Antibody Fv variants against an ApeA N-terminal domain-containing protein

The starting design is a 230-residue antibody Fv with no reliably predicted position on its target, an ApeA N-terminal domain-containing protein from Pseudomonadota. All structures and binding effects here are computed, and none has been measured.

Target (possibly one domain of the protein): MDDLNDFYRNITFFKEYDGNSFIGRWLDYSEWNDFEYFKLEKSLLNIARMYSEKGELEQDILIGVMRIIELMMVSNWGRFEINDLDIYARYERFKYVLARLFFKEDIFLDEFDCQPKIKK

Starting design: VH: QITLKESGPTLVKPTQTLTLTCTFSGFSPSIRLTFDSWIRQPPGKALEWLASIYRNDKKYNNPSLKSRLTVTKDTSKNQVVLTMTNMDPVDTATYYCARDVIDIEKLEPYMIWGQGTLVTVSS VL: DIQMTQSPSSLSTSVGDRVTITCRASQDIYNFLAWYQQKPGKAPKLLIYAASTLLSGVASRFSGSGSGTDFTFTISSLQPEDVATYFCQQDYTNYDTFGQGTKLEIK

Here is the predicted structure of the unmutated complex.
């Protein structure tokens, strides 16, 4: 349940939506926040695991995933703050995770050379 | 529903400092602001981006003009201000403010432009 | 700095003709390219974003294609109201860069 909180915080349709989530910072600041991204990614991987194990998901999870995909399609990734981040690799990783949520297959991310950046 | 209006002097003498204000009015709950920009266009010439300011106050200035440009915002007045020092006749242009947004209901990005204000730099 | 090279600088053609304008980036900008139309005395109007996606309300005779460094804007059948100057813009970085523009006229 706690792992899915970081998913619900990212869905503009839901009451849990948080402007400081990954999606919130994306929409309001054109900011790729690595800390929030990897919290969201962990929740997505948990959703994929739950679906692989149970064969079913609540409808609001499906609505939320579709909403994230919709917002990705209209967002300008090039305007993200790019210090030492490889935004292209992160964007491809995010697309890969979203595309495989419901394949009932393990999702392996080792081929994406992305490490969280912690701002000091 | 969201509109932009540039205001400030239309005639400036060489070496003076230009201050332009963009005032935003209107509201739309489906619109998410990403950043505001100043862009100019000399008569008959291409558009030149000057500066942008994000909602979190992150700023980007055109490197060729960086030391001359200051962009600020006043969220209580719904305004973004451009200051440009040491004006020269080559800076004569139409100056636009623009707001870059995402409409999360229509699922599309776009820019909202002001009507522009012609600033002439001459003695 | 990303430089955008647009060609041709001007084009004169007939109503009903196919119009092609190209834009080349000095480095890979993926699909982060926009096309604008500007009529005299008016602010620019966005037609296409993400290289190929038409903004809602834009006529279907307008199209865009390309990725990486080479991009093309097409009007499939020129109409009298399409007389304008057209610009490409990279929006991959926070330092916007516009092409020089293509002035489109009818013969």

Numbering runs sequentially along each chain, with no antibody scheme, and binder residues are labelled heavy or light. Each variant is built on the current lead, initially the starting design.

1. Introduce heavy F35E in CDR-H1 and you get a decline in predicted binding. Neither version is placed firmly enough to assign contacts. The mutation trades an aromatic ring for a carboxylate that is costly to bury, so the position may need a hydrophobic side chain. Heavy Phe35 stays.

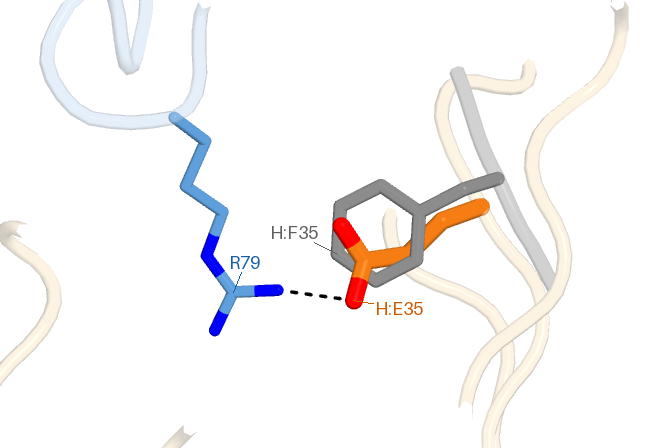
Heavy F35E with target Arg79, showing the old side chain in gray, the new one in orange and the target in blue. Throughout, dashed lines are the polar contacts of just the one model drawn; only those that persist from model to model count as bonds in the text.

2. After heavy Y54D in CDR-H2, modelled binding is worse than that of the current lead. The pose is uncertain before and after, leaving only chemistry to go on. Aspartate is much shorter than tyrosine and negatively charged, and either difference could be responsible. The tyrosine is kept.

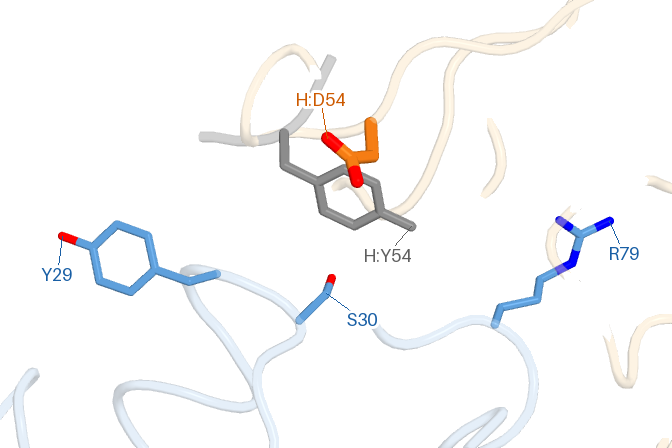
Heavy Y54D with target Tyr29, Ser30 and Arg79.

3. Heavy L107R, in CDR-H3, is predicted to disfavor binding and is dropped. There are no dependable contacts to compare. Leucine offers a compact nonpolar surface, whereas arginine is long and ends in a charge that needs water or a polar partner, which this site may not supply.

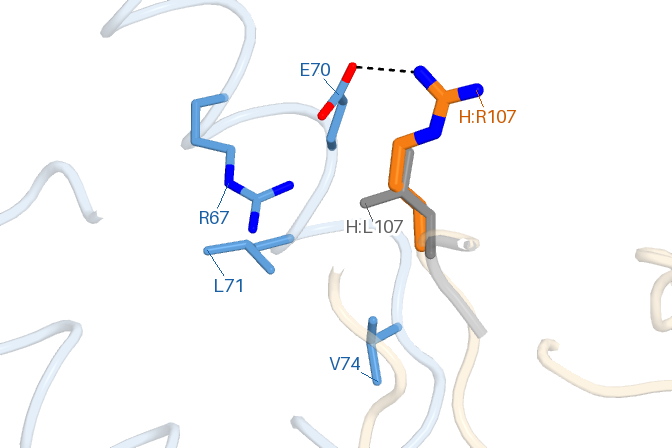
Heavy L107R with target Arg67, Glu70, Leu71 and Val74.

4. The computed effect of heavy N56Y in CDR-H2 is reduced target engagement, so the current lead stands. With neither complex well defined, I can't point to a specific clash. A bulky ring may simply fit less well than the small polar amide it replaces.

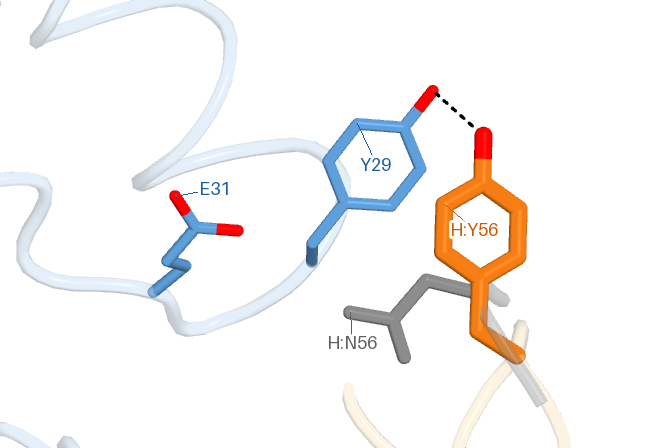
Heavy N56Y with target Tyr29 and Glu31.

5. Put light F32V into CDR-L1 and predicted binding drops. The placement on the target remains unresolved. Both side chains are hydrophobic, which suggests that the reach or flat face of phenylalanine offers something a short, branched valine cannot. Light Phe32 is retained.

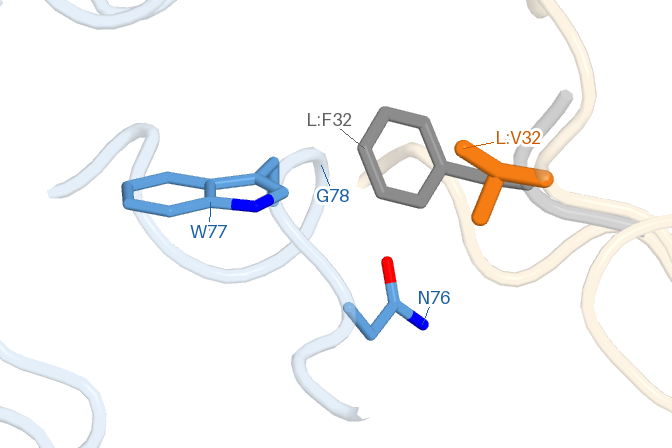
Light F32V with target Asn76, Trp77 and Gly78.

6. With heavy Y54F, expected binding is on par with the current lead, which keeps its tyrosine. Contacts are again unassigned, but the comparison with heavy Y54D is useful. Removing only the hydroxyl is tolerated and swapping in aspartate is not, so the ring probably matters more than the hydroxyl.

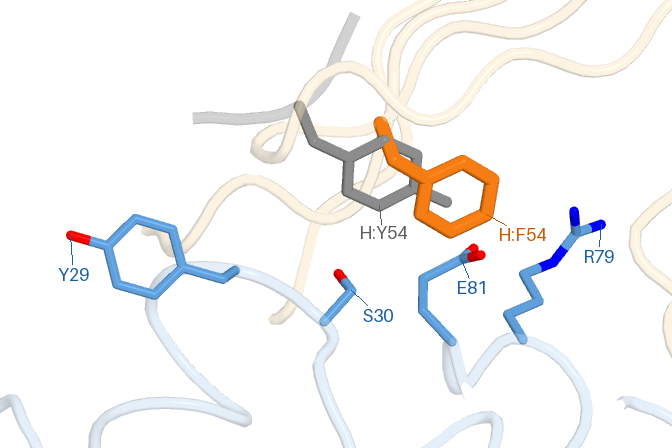
Heavy Y54F with target Tyr29, Ser30, Arg79 and Glu81.

7. Light D91S in CDR-L3 has a roughly neutral influence on modelled binding and is not carried forward. Serine removes the negative charge while remaining small and able to hydrogen bond. The charge seems dispensable in this background, though neither version has a trustworthy pose.

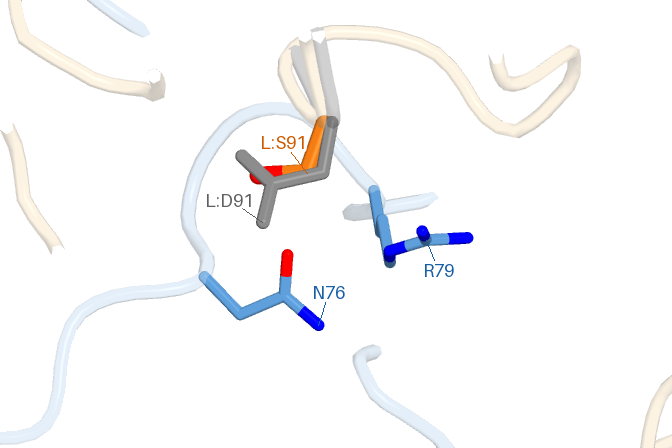
Light D91S with target Asn76 and Arg79.

8. For light N94A, also in CDR-L3, predicted target engagement is comparable to that of the current lead. Cutting the amide back to a methyl has no evident cost, but with the Fv still unsettled, that says little about its role in a defined interface. The asparagine stays.

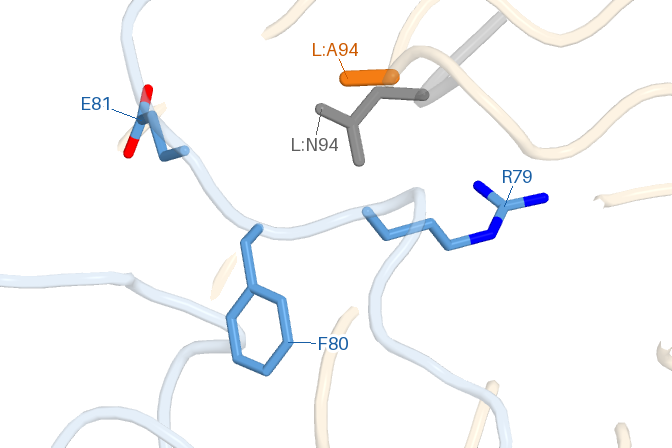
Light N94A with target Arg79, Phe80 and Glu81.

9. Make light Y30R in CDR-L1 and the result is weaker computed binding. No reliable contacts are available to explain it. Losing the aromatic surface and adding a flexible, positively charged side chain are both plausible causes. The current lead is still the starting design.

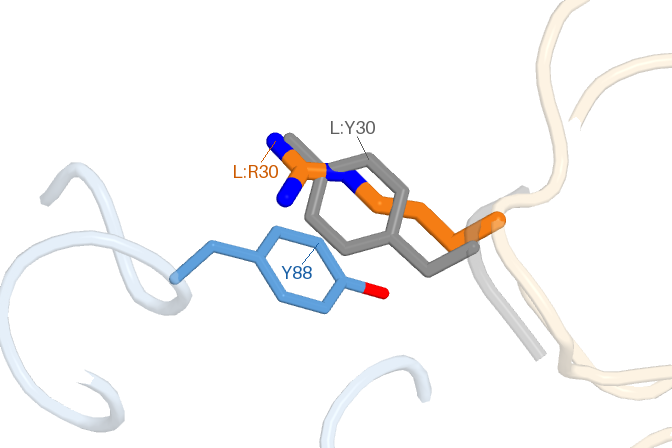
Light Y30R with target Tyr88.

10. After heavy P109N in CDR-H3, predicted binding is far better than that of the current lead. The Fv now takes a well-defined position, with heavy Asn109 resting against Val74 in a target helix. That contact alone seems too modest for so large a gain. Proline restricts the backbone and lacks an amide hydrogen, so my inference is that replacing it lets the loop adopt a shape that suits the target. This variant becomes the current lead.

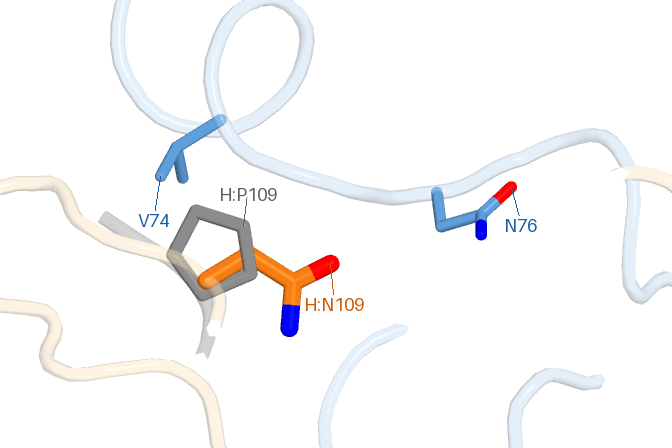
Heavy P109N with target Val74 and Asn76.

11. Heavy N56W in CDR-H2 strongly disfavors modelled binding and is discarded. The asparagine lies against target Tyr29, while tryptophan spreads across target Asp28, Tyr29 and Ser30, and heavy Ile102 gains contact with target Val74. However, heavy Arg55 loses its packing against target Asp28, heavy Ile104 comes off target Leu27, and light Asn94 loses its hydrogen bond to the backbone of target Arg79. Taken with heavy N56Y, this suggests that a large ring here disturbs the fit of the wider interface.

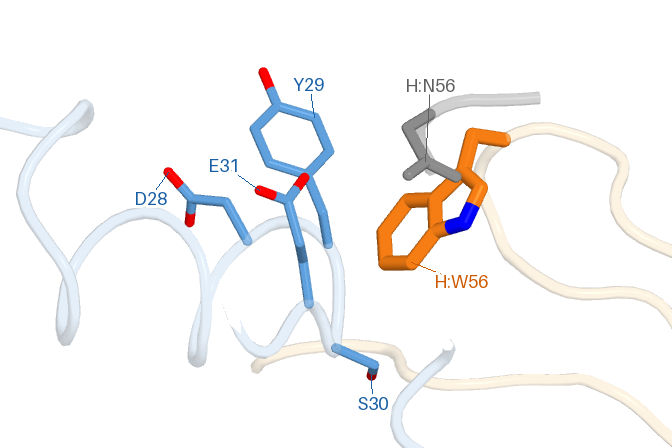
Heavy N56W with target Asp28, Tyr29, Ser30 and Glu31.

12. The predicted effect of heavy L33Q in CDR-H1 is improved target engagement. Leucine only grazes target Leu27 and Asp28, and glutamine just brushes that aspartate, so the contacts don't explain the gain. A polar amide may be more comfortable at the rim of the interface, or may influence the shape of the loop. The mutation joins heavy P109N in the current lead.

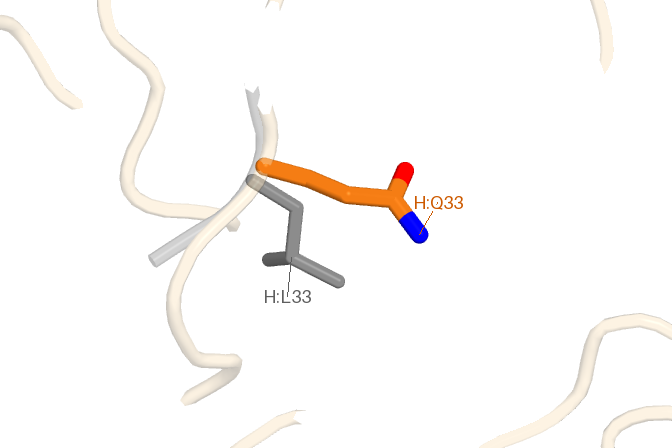
Heavy L33Q, with no target residue near enough to be drawn.

13. Introduce heavy L107S and you get a steep fall in predicted binding. Leucine sits against Glu70 in a target helix, whereas with serine the Fv can no longer be placed reliably. Glutamate has a nonpolar stem that leucine can cover, and serine is probably too short and polar for the job. Since arginine also fared worse, a medium-sized hydrophobic side chain looks the best fit. Heavy Leu107 stays.

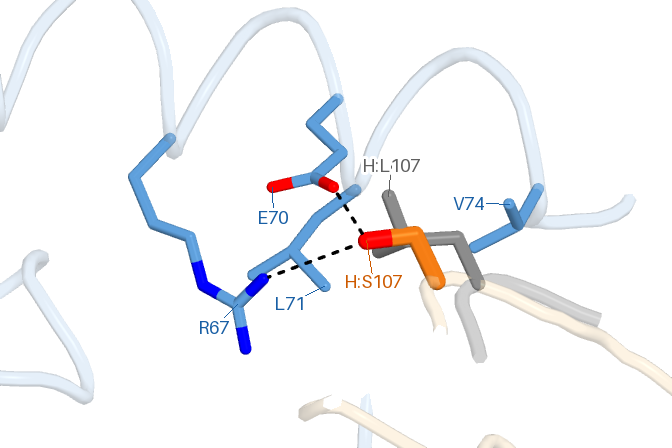
Heavy L107S with target Arg67, Glu70, Leu71 and Val74.

14. With heavy I102Q in CDR-H3, computed binding is far worse than that of the current lead. Isoleucine makes a hydrophobic contact with target Leu27, and with glutamine the whole pose becomes uncertain. A leucine side chain offers an amide no hydrogen-bonding partner, so the likely cost is poorer packing along with an unsatisfied polar group. The isoleucine is kept.

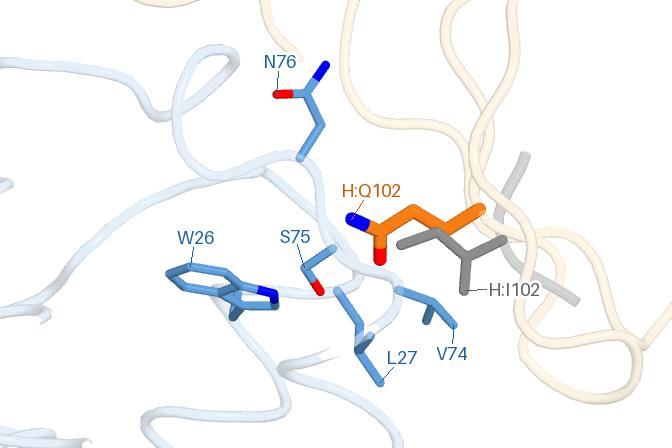
Heavy I102Q with target Trp26, Leu27, Val74, Ser75 and Asn76.

15. Heavy T34P in CDR-H1 favors binding in the prediction and is carried forward. Threonine leans on target Asp28, while proline meets target Tyr29 instead. Elsewhere, light Phe32 loses its contact with target Gly78. Proline often packs well against aromatic rings and also stiffens a loop, and either effect could outweigh that loss.

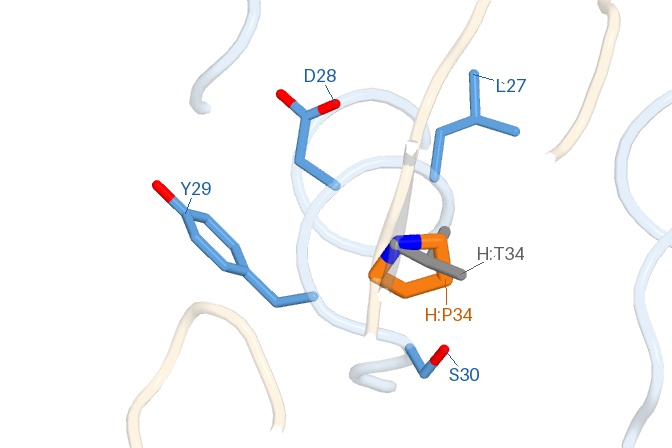
Heavy T34P with target Leu27, Asp28, Tyr29 and Ser30.

The best design of the series combines heavy L33Q, T34P and P109N with an unchanged light chain. Its predicted binding is far better than that of the starting design, and its interface is modelled with confidence.

Final design: VH: QITLKESGPTLVKPTQTLTLTCTFSGFSPSIRQPFDSWIRQPPGKALEWLASIYRNDKKYNNPSLKSRLTVTKDTSKNQVVLTMTNMDPVDTATYYCARDVIDIEKLENYMIWGQGTLVTVSS VL: DIQMTQSPSSLSTSVGDRVTITCRASQDIYNFLAWYQQKPGKAPKLLIYAASTLLSGVASRFSGSGSGTDFTFTISSLQPEDVATYFCQQDYTNYDTFGQGTKLEIK

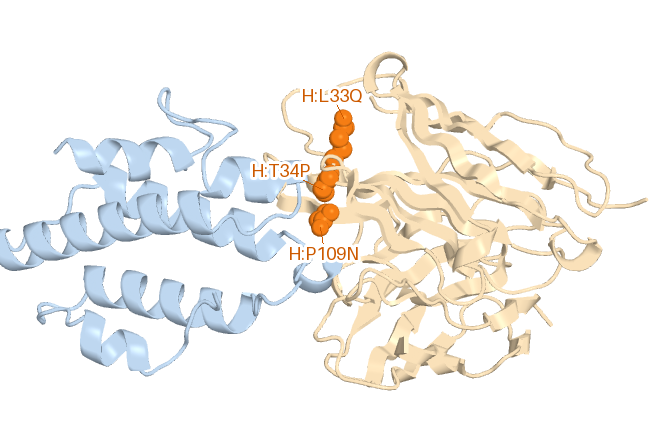
The whole final complex, with the target in pale blue, the binder in pale orange and the side chains changed by heavy L33Q, T34P and P109N as orange spheres.

So what does this target want? The predictions favor a largely hydrophobic CDR-H3 laid against its helices. Heavy Ile102 meets target Leu27, heavy Leu107 meets target Glu70, and the polar heavy Asn109 rests on target Val74. Heavy Ile104, which was never varied, contacts target Thr12, Leu27 and Leu71 and makes a backbone hydrogen bond to target Arg67.

Around that core, the modelled interface pairs complementary charges: heavy Arg32 and Arg55 with target Asp28, heavy Lys58 with target Glu81, and light Asp96 with target Arg79. These salt bridges were not tested by mutation. Compact side chains at heavy Pro34 and Asn56 fit against target Tyr29, and glutamine is preferred to leucine at heavy 33 on the rim. Aromatic rings supply further packing, with heavy Phe35 on target Arg79, heavy Tyr54 on target Ser30, light Phe32 on target Asn76 and light Tyr92 on target Gly78.

CDR-L3 adds hydrogen bonds, many involving backbone atoms, from light Asp91 to target Asn76 and from light Asp91, Thr93 and Asn94 to target Arg79. Serine at light 91, alanine at light 94 and phenylalanine at heavy 54 appear tolerated, though they were tried only before the pose was defined.

The predictions argue against proline at heavy 109, glutamine at heavy 102, serine or arginine at heavy 107, and large aromatics at heavy 56, even where they touch more of the target. With less structural support, they also favor keeping the rings at heavy 35, heavy 54, light 30 and light 32 over the charged or smaller replacements tried there.